Mutating a minibinder against a putative tRNA methyltransferase

The target is a putative tRNA (cytidine(34)-2'-O)-methyltransferase from Actinomycetota.

Target sequence: MLSAEKAATTETVTPHLCYYSPRIPGNTGSAIRLCAVTGTILHLVEPLGFNLRDTKLRRAGLDYHDMAHVVLHPNFDNLVESMPNSRIIAFTAHATKLYTEVEYKPTDILLFGPEPGDIPDPMDIMEGPHVAEQVRLPMRPSLRSLNLTNCASIAIYEAWRQLNFAGGR

Starting binder sequence: MKKKKSKNKKEFMKRILENFVKFFEMIFDDDPDKKIKEEDIKEFVRVVRNALKNNEVYRRFFSDENIEEILKILKKILEKLVEKQKN

Predicted complex (target, then binder):
């Protein structure tokens, strides 16, 4: 019953989520679960900062149903080529436009860069020619940053809210 | 142009197969006490079929016939993995 109902409603009703070169397996594990419960397609652009067999990712309790919503790409060009009619909306702290100021469409791709680290942010991607909009989440002034998947969750649910939570309850 | 698209299609198919094998291994190769049954392979193949058929990224590259070819290859790979586990 539940499987048949879910199969009948597996068409994507939220925008797509994309993590560019994620470095922390726990964030990707949480994103996979988020995407499974929202019917969101998760794009991961290699290189990943971890192996998919990483025990931390497996200990997150992911199953094959959760993984069905995941698409791996060897590079950003592959993502762009596979989604030629999609807008890419980059989430960066440097953007002046708030994430709520975009009118989201199911074909949009919500793009997030890798977690902070020694390697500079990939601004050639995040501010590159394929990005249609750059937006930010508002935050209080702080030395702390919000977890990548918390940001993605907020973004997906705002977009889904605008789409009247289609396909949800 | 067409030759380049055909090479890209074959390369994308290889990556998808590698991707789903990695996911299967991640789920099932973790616990030596956990025996993988034929039903586990059947269920995994069913889930992958649904994902391939309902994902617009995959549908851009693959017809229904291509998807069944991918699933046939995937099933053979997974069956070989299970046979190695018995040894």
């Amino acid at each position: 019953m539940l499987s048949a109902e879910k199969a009948a409603t597996t068409e994507t009703v939220t925008p797509h989520l994309c993590y560019y070169s994620p470095r922390i397996p726990g964030n990707t594990g949480s994103a996979i679960r988020l995407c499974a419960v929202t019917g969101t397609i998760l794009h991961l652009v290699e290189p990943l900062g971890f192996n998919l067999r990483d025990t931390k990712l497996r200990r997150a309790g992911l199953d094959y149903h959760d993984m069905a919503h995941v698409v791996l790409h060897p590079n950003f060009d592959n993502l762009v080529e596979s989604m030629p009619n999609s807008r890419i909306i980059a989430f960066t702290a440097h953007a002046t436009k708030l994430y709520t100021e975009v009118e989201y469409k199911p074909t949009d791709i919500l793009l997030f860069g890798p977690e902070p680290g020694d390697i500079p942010d990939p601004m050639d991607i995040m501010e590159g020619p394929h990005v249609a909009e750059q937006v930010r989440l508002p935050m209080r002034p702080s030395l702390r940053s919000l977890n990548l998947t918390n940001c993605a969750s907020i973004a997906i649910y705002e977009a889904w809210r605008q789409l009247n939570f289609a396909g949800g309850r | 142009m067409k030759k380049k698209k055909s090479k890209n299609k074959k390369e994308f198919m290889k990556r998808i197969l590698e991707n789903f094998v990695k996911f299967f291994e991640m789920i099932f190769d973790d616990d030596p006490d956990k025996k993988i049954k034929e039903e586990d392979i059947k269920e995994f193949v069913r889930v992958v079929r649904n994902a391939l058929k309902n994902n617009e990224v995959y549908r851009r590259f693959f017809s229904d016939e291509n998807i069944e070819e991918i699933l046939k290859i995937l099933k053979k790979i997974l069956e070989k993995l299970v046979e190695k586990q018995k040894n």

However plausible they look, the structures and binding effects described here are computed predictions, and none has been measured.

Round 1 tries E43F on the starting binder, our initial template. In simulations of the complex, the variant binds less favorably than the template. The mutation trades an acid on binder helix 2 for an aromatic ring, but neither version docks convincingly, so there are no contacts to explain the drop. E43 stays.

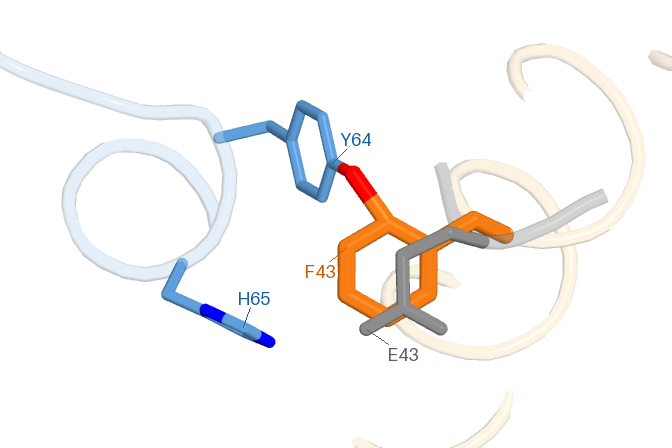
E43F with target Y64 and H65, showing the old side chain in gray, the new one in orange and target residues in blue. Each close-up shows one of several predicted models, with close polar atoms joined by dashes; only those that persist from model to model count as bonds in the text.

Round 2 is M26Y+F44I+N55F+F61Q. Together these substitutions are predicted to reduce affinity for the target. They touch all three binder helices and the loop before helix 3. The binder still has no reliable placement, and the loss cannot be assigned to any one mutation. All four are dropped.

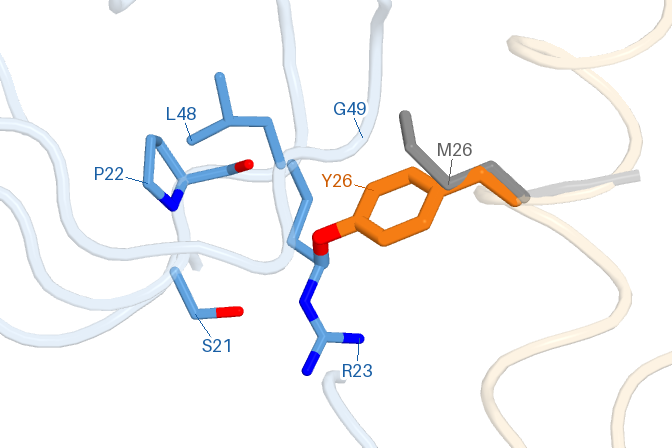
M26Y, with the old binder laid onto the new pose, near target S21, P22, R23, L48 and G49.

Round 3 is F44M. Per the model, it enhances recognition of the target, and the variant becomes the template. The binder now docks in a defined way, with its M44, on helix 2, just grazing target Y64. So light a contact hardly explains the gain. Perhaps flexible methionine lets the helices settle in a way the rigid ring does not.

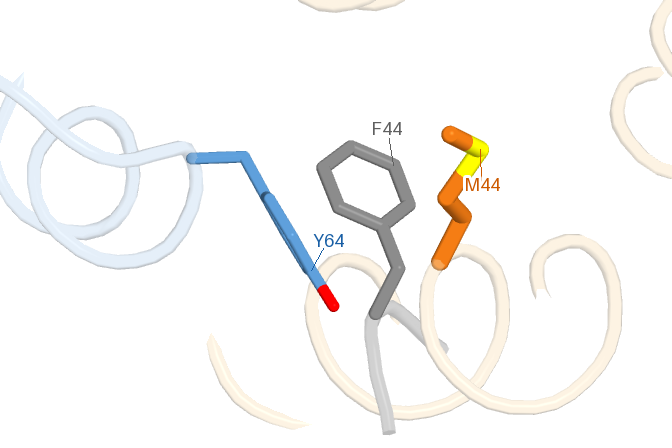
F44M beside target Y64.

Round 4 is N19D, and here is the call: predicted binding is down. In the template, N19 on helix 1 rests against target L52 and L72, while the variant has no dependable docking. Aspartate is nearly the same shape as asparagine, so the likely cost is putting a charge against leucines. N19 stays.

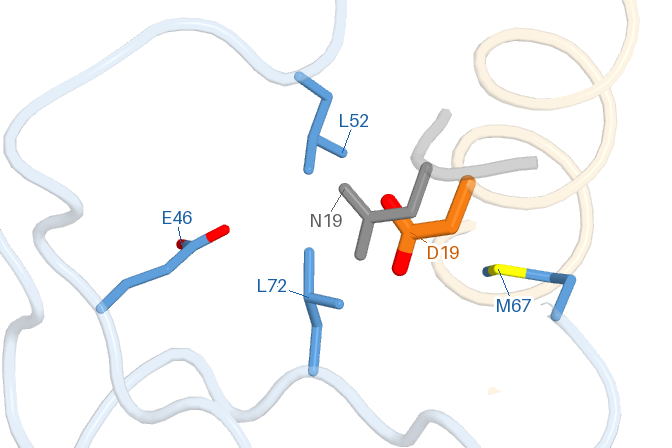
N19D among target E46, L52, M67 and L72.

Round 5 is F24Y+E25K+E56K+F61Y. Introducing this set is expected to lower binding sharply, so the template is unchanged. Beforehand, binder F24 sits against target Y64, E25 forms a salt bridge with target R53, E56 hydrogen bonds to target H16, and F61 leans on target S82. Afterward, the binder cannot be placed reliably. Lysine at 25 could repel the arginine that glutamate attracts, but the other charge reversal and the added hydroxyls may matter too.

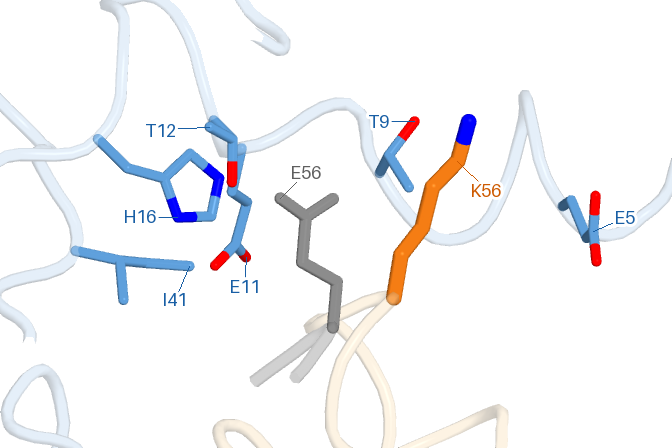
E56K with target E5, T9, E11, T12, H16 and I41.

Round 6 is V57I. In this variant, modelled recognition of the target is poorer than in the template. Binder V57, on helix 3, lies against the target strand residues H43 and V71, and with isoleucine the docking becomes uncertain. Since the side chain grows by only one carbon, space here may be tight. The mutation is dropped.

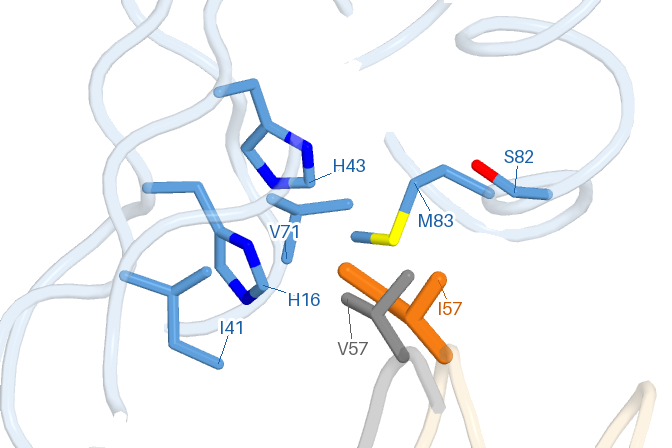
V57I with target H16, I41, H43, V71, S82 and M83.

Round 7 is F12I+R15E+F23E+M26Q, all on helix 1. In simulations, this variant binds far less favorably than the template and is discarded. Binder F12 only brushes the target, but R15 pairs with target E46, F23 nestles against target L62, Y64 and M67, and M26 lies along target R53, T55, L57 and R58. No clear binding mode survives. An acid facing E46 and another in a hydrophobic patch are both plausible causes, though neither is tested alone.

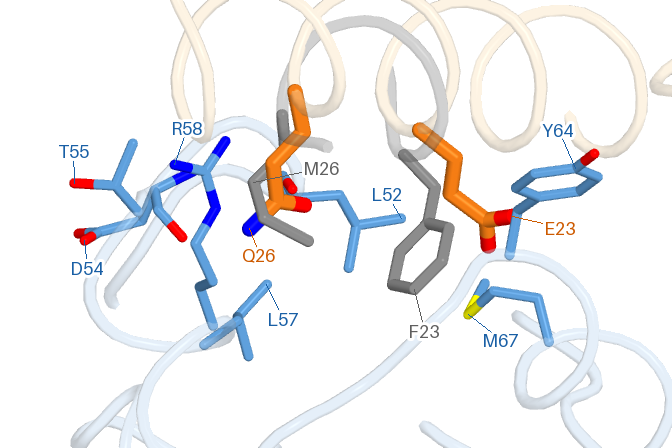
F23E and M26Q, with the variant laid onto the earlier pose, near target L52, T55, L57, R58, Y64 and M67.

Round 8 is M1G. The substitution is predicted to be roughly neutral with respect to affinity. Neither methionine nor glycine at the binder's N terminus keeps any lasting contact with the target, which fits the result. The template retains M1.

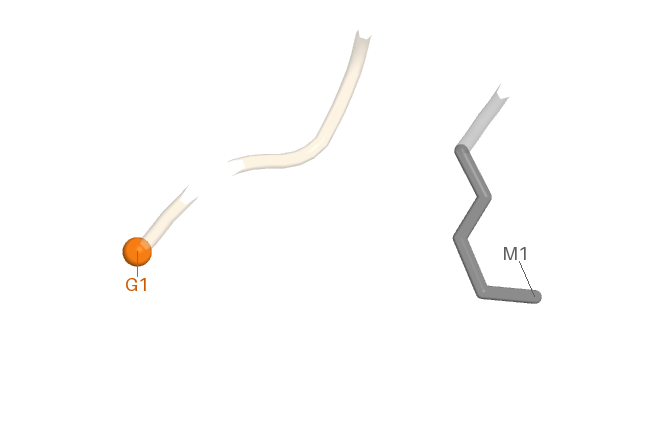
M1G, with the old binder laid onto the new pose and no target residue close enough to draw.

Round 9 is N55I. Per the model, it impairs recognition of the target. Binder N55, in the loop between helices 2 and 3, touches target I41 and hydrogen bonds to the backbone of target A68. The variant has no trustworthy placement. An isoleucine side chain cannot make that bond, which suggests that the polar amide is worth more here than extra hydrophobic surface. N55 stays.

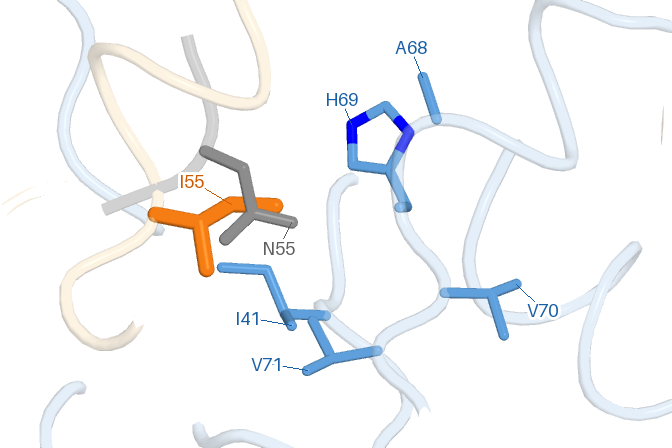
N55I with target I41, A68, H69, V70 and V71.

Round 10 is K5G+R15Y+M26L+I27F, and the call is that predicted binding is up. All four mutations, which lie on helix 1, enter the template.

Binder Y15 replaces the arginine's salt bridge to target E46 with a hydrogen bond, keeps the contact with target P74, and adds packing against target E46, L72 and H73, plus a bond to the H73 backbone. Binder L26 keeps the methionine's contacts, including a backbone hydrogen bond with target R58, and also reaches target D54. Binder F27 touches target L62 and D63, as isoleucine does, and extends to Y64. Position 5 makes no lasting contact either way, and binder D30 loses its salt bridge to target R58. Broader packing may outweigh that loss, but no single mutation can take the credit.

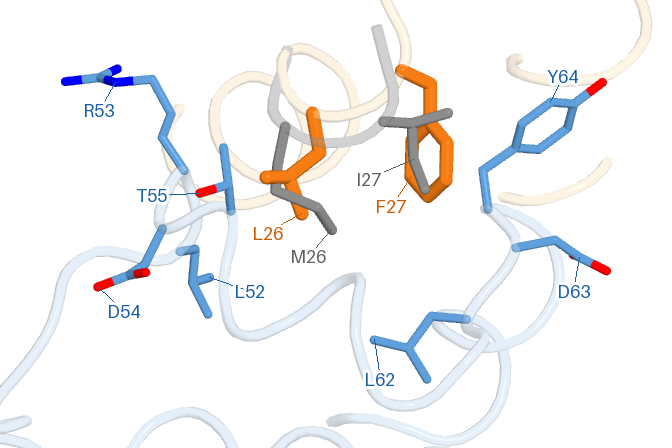
M26L and I27F with target L52, R53, D54, T55, L62, D63 and Y64.

Round 11 is Y15V. Introducing it is expected to leave binding about where it is, and the template keeps Y15. Valine gives up all of the tyrosine's steady contacts, while the rest of helix 1 adjusts. Binder N19 lets go of target L52 and bonds to the backbone of target L72, binder F23 picks up target L52 and V70, and binder F20 and K22 lose some packing. The gains may offset the losses, so a residue with many contacts need not be essential.

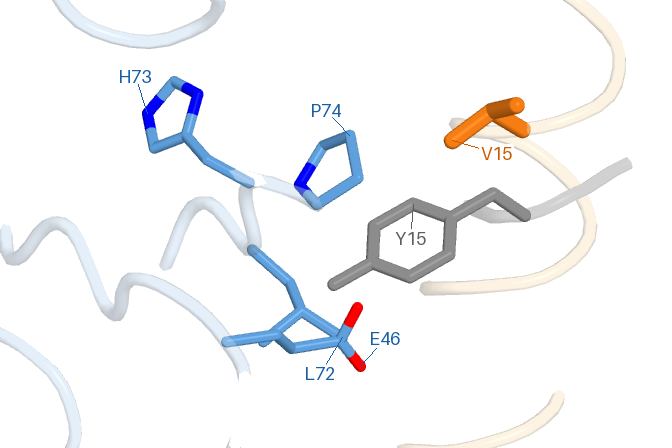
Y15V with target E46, L72, H73 and P74.

Round 12 is Y15M+A51L+R60K+F61L. In this variant, computed recognition is far poorer than in the template, and nothing is carried forward. In the template, A51 sits against target A68, R60 bonds to the backbone of target S82 and touches target P84, and F61 also meets S82. The variant lacks a credible docking. Since position 15 tolerates valine, crowding at 51 or a weaker hold by helix 3 seems a likelier cause, although methionine at 15 is not cleared.

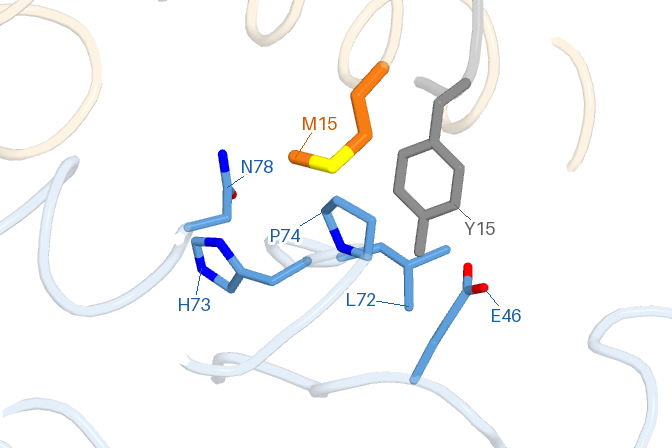
Y15M with target E46, L72, H73, P74 and N78.

Round 13 is Y58E. In simulations of the complex, the variant binds much less favorably than the template. Binder Y58, on helix 3, rests on target V71 and hydrogen bonds to the backbone of target V70. With glutamate, the binder no longer finds a definite position. The shorter, charged side chain presumably can neither cover the valine nor reproduce the bond to this strand. Y58 stays.

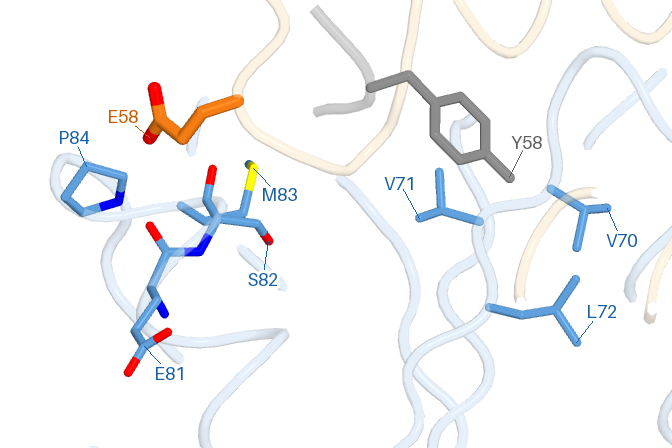
Y58E, with the variant laid onto the earlier pose, near target V70, V71, L72 and E81 through P84.

Round 14 is L26K. The substitution is predicted to reduce affinity greatly and is dropped. Binder K26 still touches target R53 and D54 and bonds to the R53 backbone, but it loses the leucine's hold on target T55, L57 and R58. Binder K34 ends up near the like charge of target R58, and binder Y15, N19 and F20 each lose contact of some kind. A positive side chain probably suits this arginine-flanked stretch poorly.

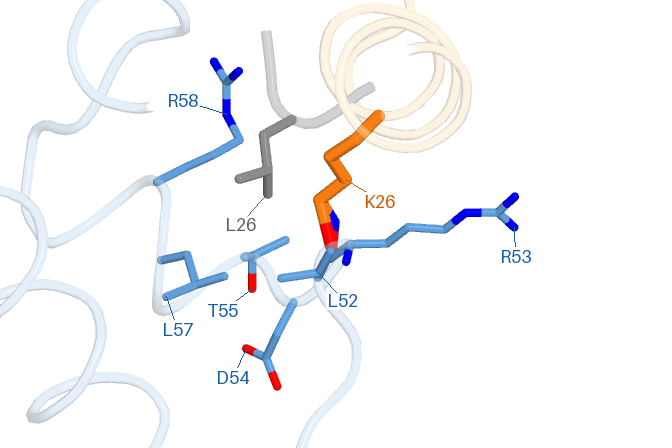
L26K with target L52, R53, D54, T55, L57 and R58.

Round 15 is L26Y. Per the model, it severely impairs recognition of the target. Tyrosine keeps target R53 and R58, including the backbone hydrogen bond, but loses D54, T55 and L57. Binder N8 gains a hydrogen bond to target E81, while binder Y15, F20 and K22 give up interactions. The ring may be too bulky to sit where leucine does, displacing helix 1. L26 stays.

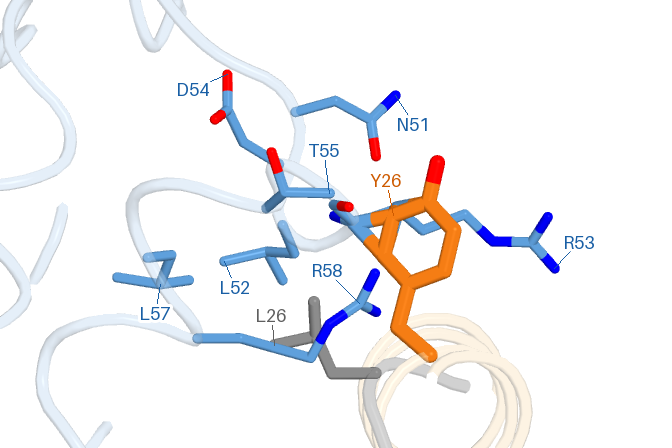
L26Y with target N51 through T55, L57 and R58.

Round 16 is V57A, and here is the call: predicted binding is up by a large margin, making this variant the template. Alanine touches target V71 and M83 just as valine does, so the differences appear elsewhere. Binder I16, K22 and V47 gain packing against target L72, N51 and A68, respectively. Binder Y15 loses its bond to the backbone of target H73, and binder N19 leaves target L72.

Set beside round 6, this gives a size trend, with isoleucine worse than valine and alanine much better. A smaller side chain plausibly lets the binder seat more snugly, and alanine's preference for helices may help as well.

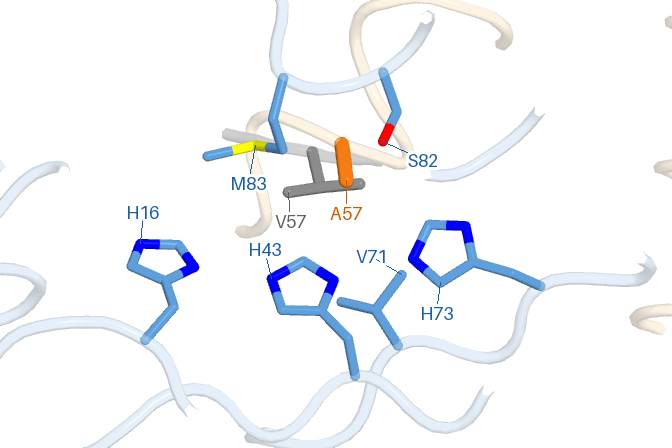
V57A with target H16, H43, V71, H73, S82 and M83.

Round 17 is E43T+M44W+R60N+F61S. Introducing these is expected to lower binding, so the template stands. On binder helix 2, T43 keeps target Y64 but loses the glutamate's packing and hydrogen bond with target H65, while W44 adds target M67. On helix 3, N60 keeps the bond to the backbone of target S82 but misses P84, and S61 merely grazes S82, where phenylalanine covers target N78, E81 and S82. Helix 1 contacts shift too. The shortened side chains may give up more than tryptophan adds, though their effects cannot be separated.

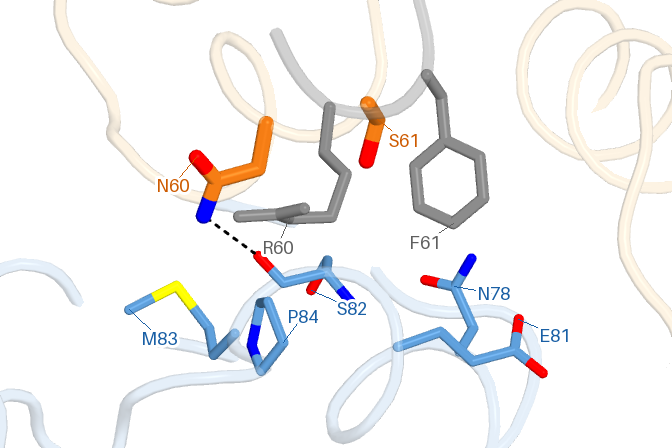
R60N and F61S with target N78, E81, S82, M83 and P84.

Round 18 is K2G+K22D+E43I+N55I. In this variant, predicted recognition is far poorer than in the template, and the set is dropped. Binder K2 has no lasting contact, but K22 lies along target N51, L52 and R53, E43 bonds to target H65, and N55 bonds to the backbone of target A68. The variant cannot be docked with confidence. N55I is unfavorable alone in round 9 and probably contributes, while the share of the others is unknown.

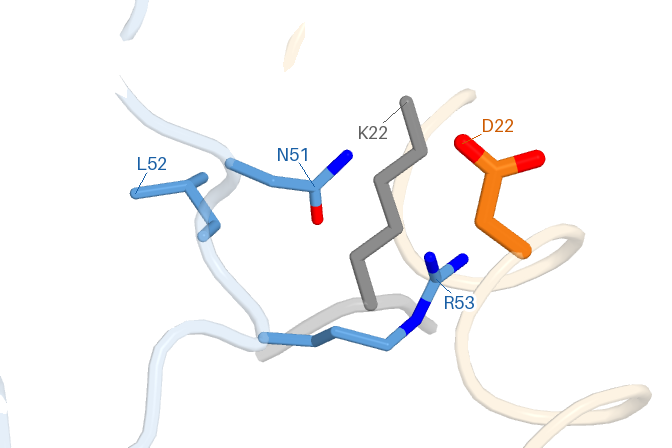
K22D, with the variant laid onto the earlier pose, near target N51, L52 and R53.

The best design overall is the round 16 template, carrying K5G+R15Y+M26L+I27F+F44M+V57A. It is predicted to bind far better than the starting binder, with a confidently modelled interface.

Final binder sequence: MKKKGSKNKKEFMKYILENFVKFFELFFDDDPDKKIKEEDIKEMVRVVRNALKNNEAYRRFFSDENIEEILKILKKILEKLVEKQKN

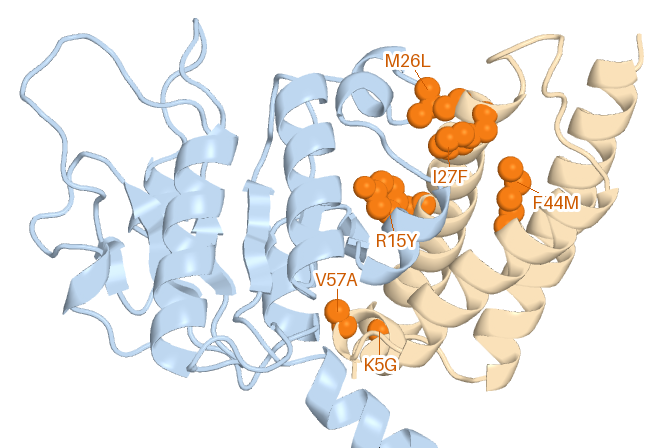
The whole final complex, with the target in pale blue, the binder in pale orange and side chains that differ from the start as orange spheres.

So what does this target want? On binder helix 1, the predictions favor an aromatic face, with F20, F23, F24 and F27 gathered around target Y64 and M67. Position 26 does best with a medium-sized hydrophobic side chain such as leucine, lying along the target's R53 to R58 stretch. Binder E25 and D30 pair with those arginines in the final model. Position 19 prefers a neutral amide to an acid, while position 15 accepts either tyrosine or valine.

On helix 2 and the following loop, the favored design has M44 against target Y64, E43 bonding to target H65, V47 and A51 against target A68, and N55 bonding to the A68 backbone. On helix 3, the predictions favor a small residue at 57 and tyrosine at 58, both against target V71. Binder R60 and F61 cover the area around target S82, though they are only ever changed in combinations.

The predictions argue most clearly against lysine or tyrosine at binder position 26, an acid at 19 or 58, isoleucine in place of the hydrogen-bonding N55, and extra bulk at 57. Charge reversals at 15, 22 and 25 and an acid at 23 also look risky, but that evidence comes only from variants carrying several mutations.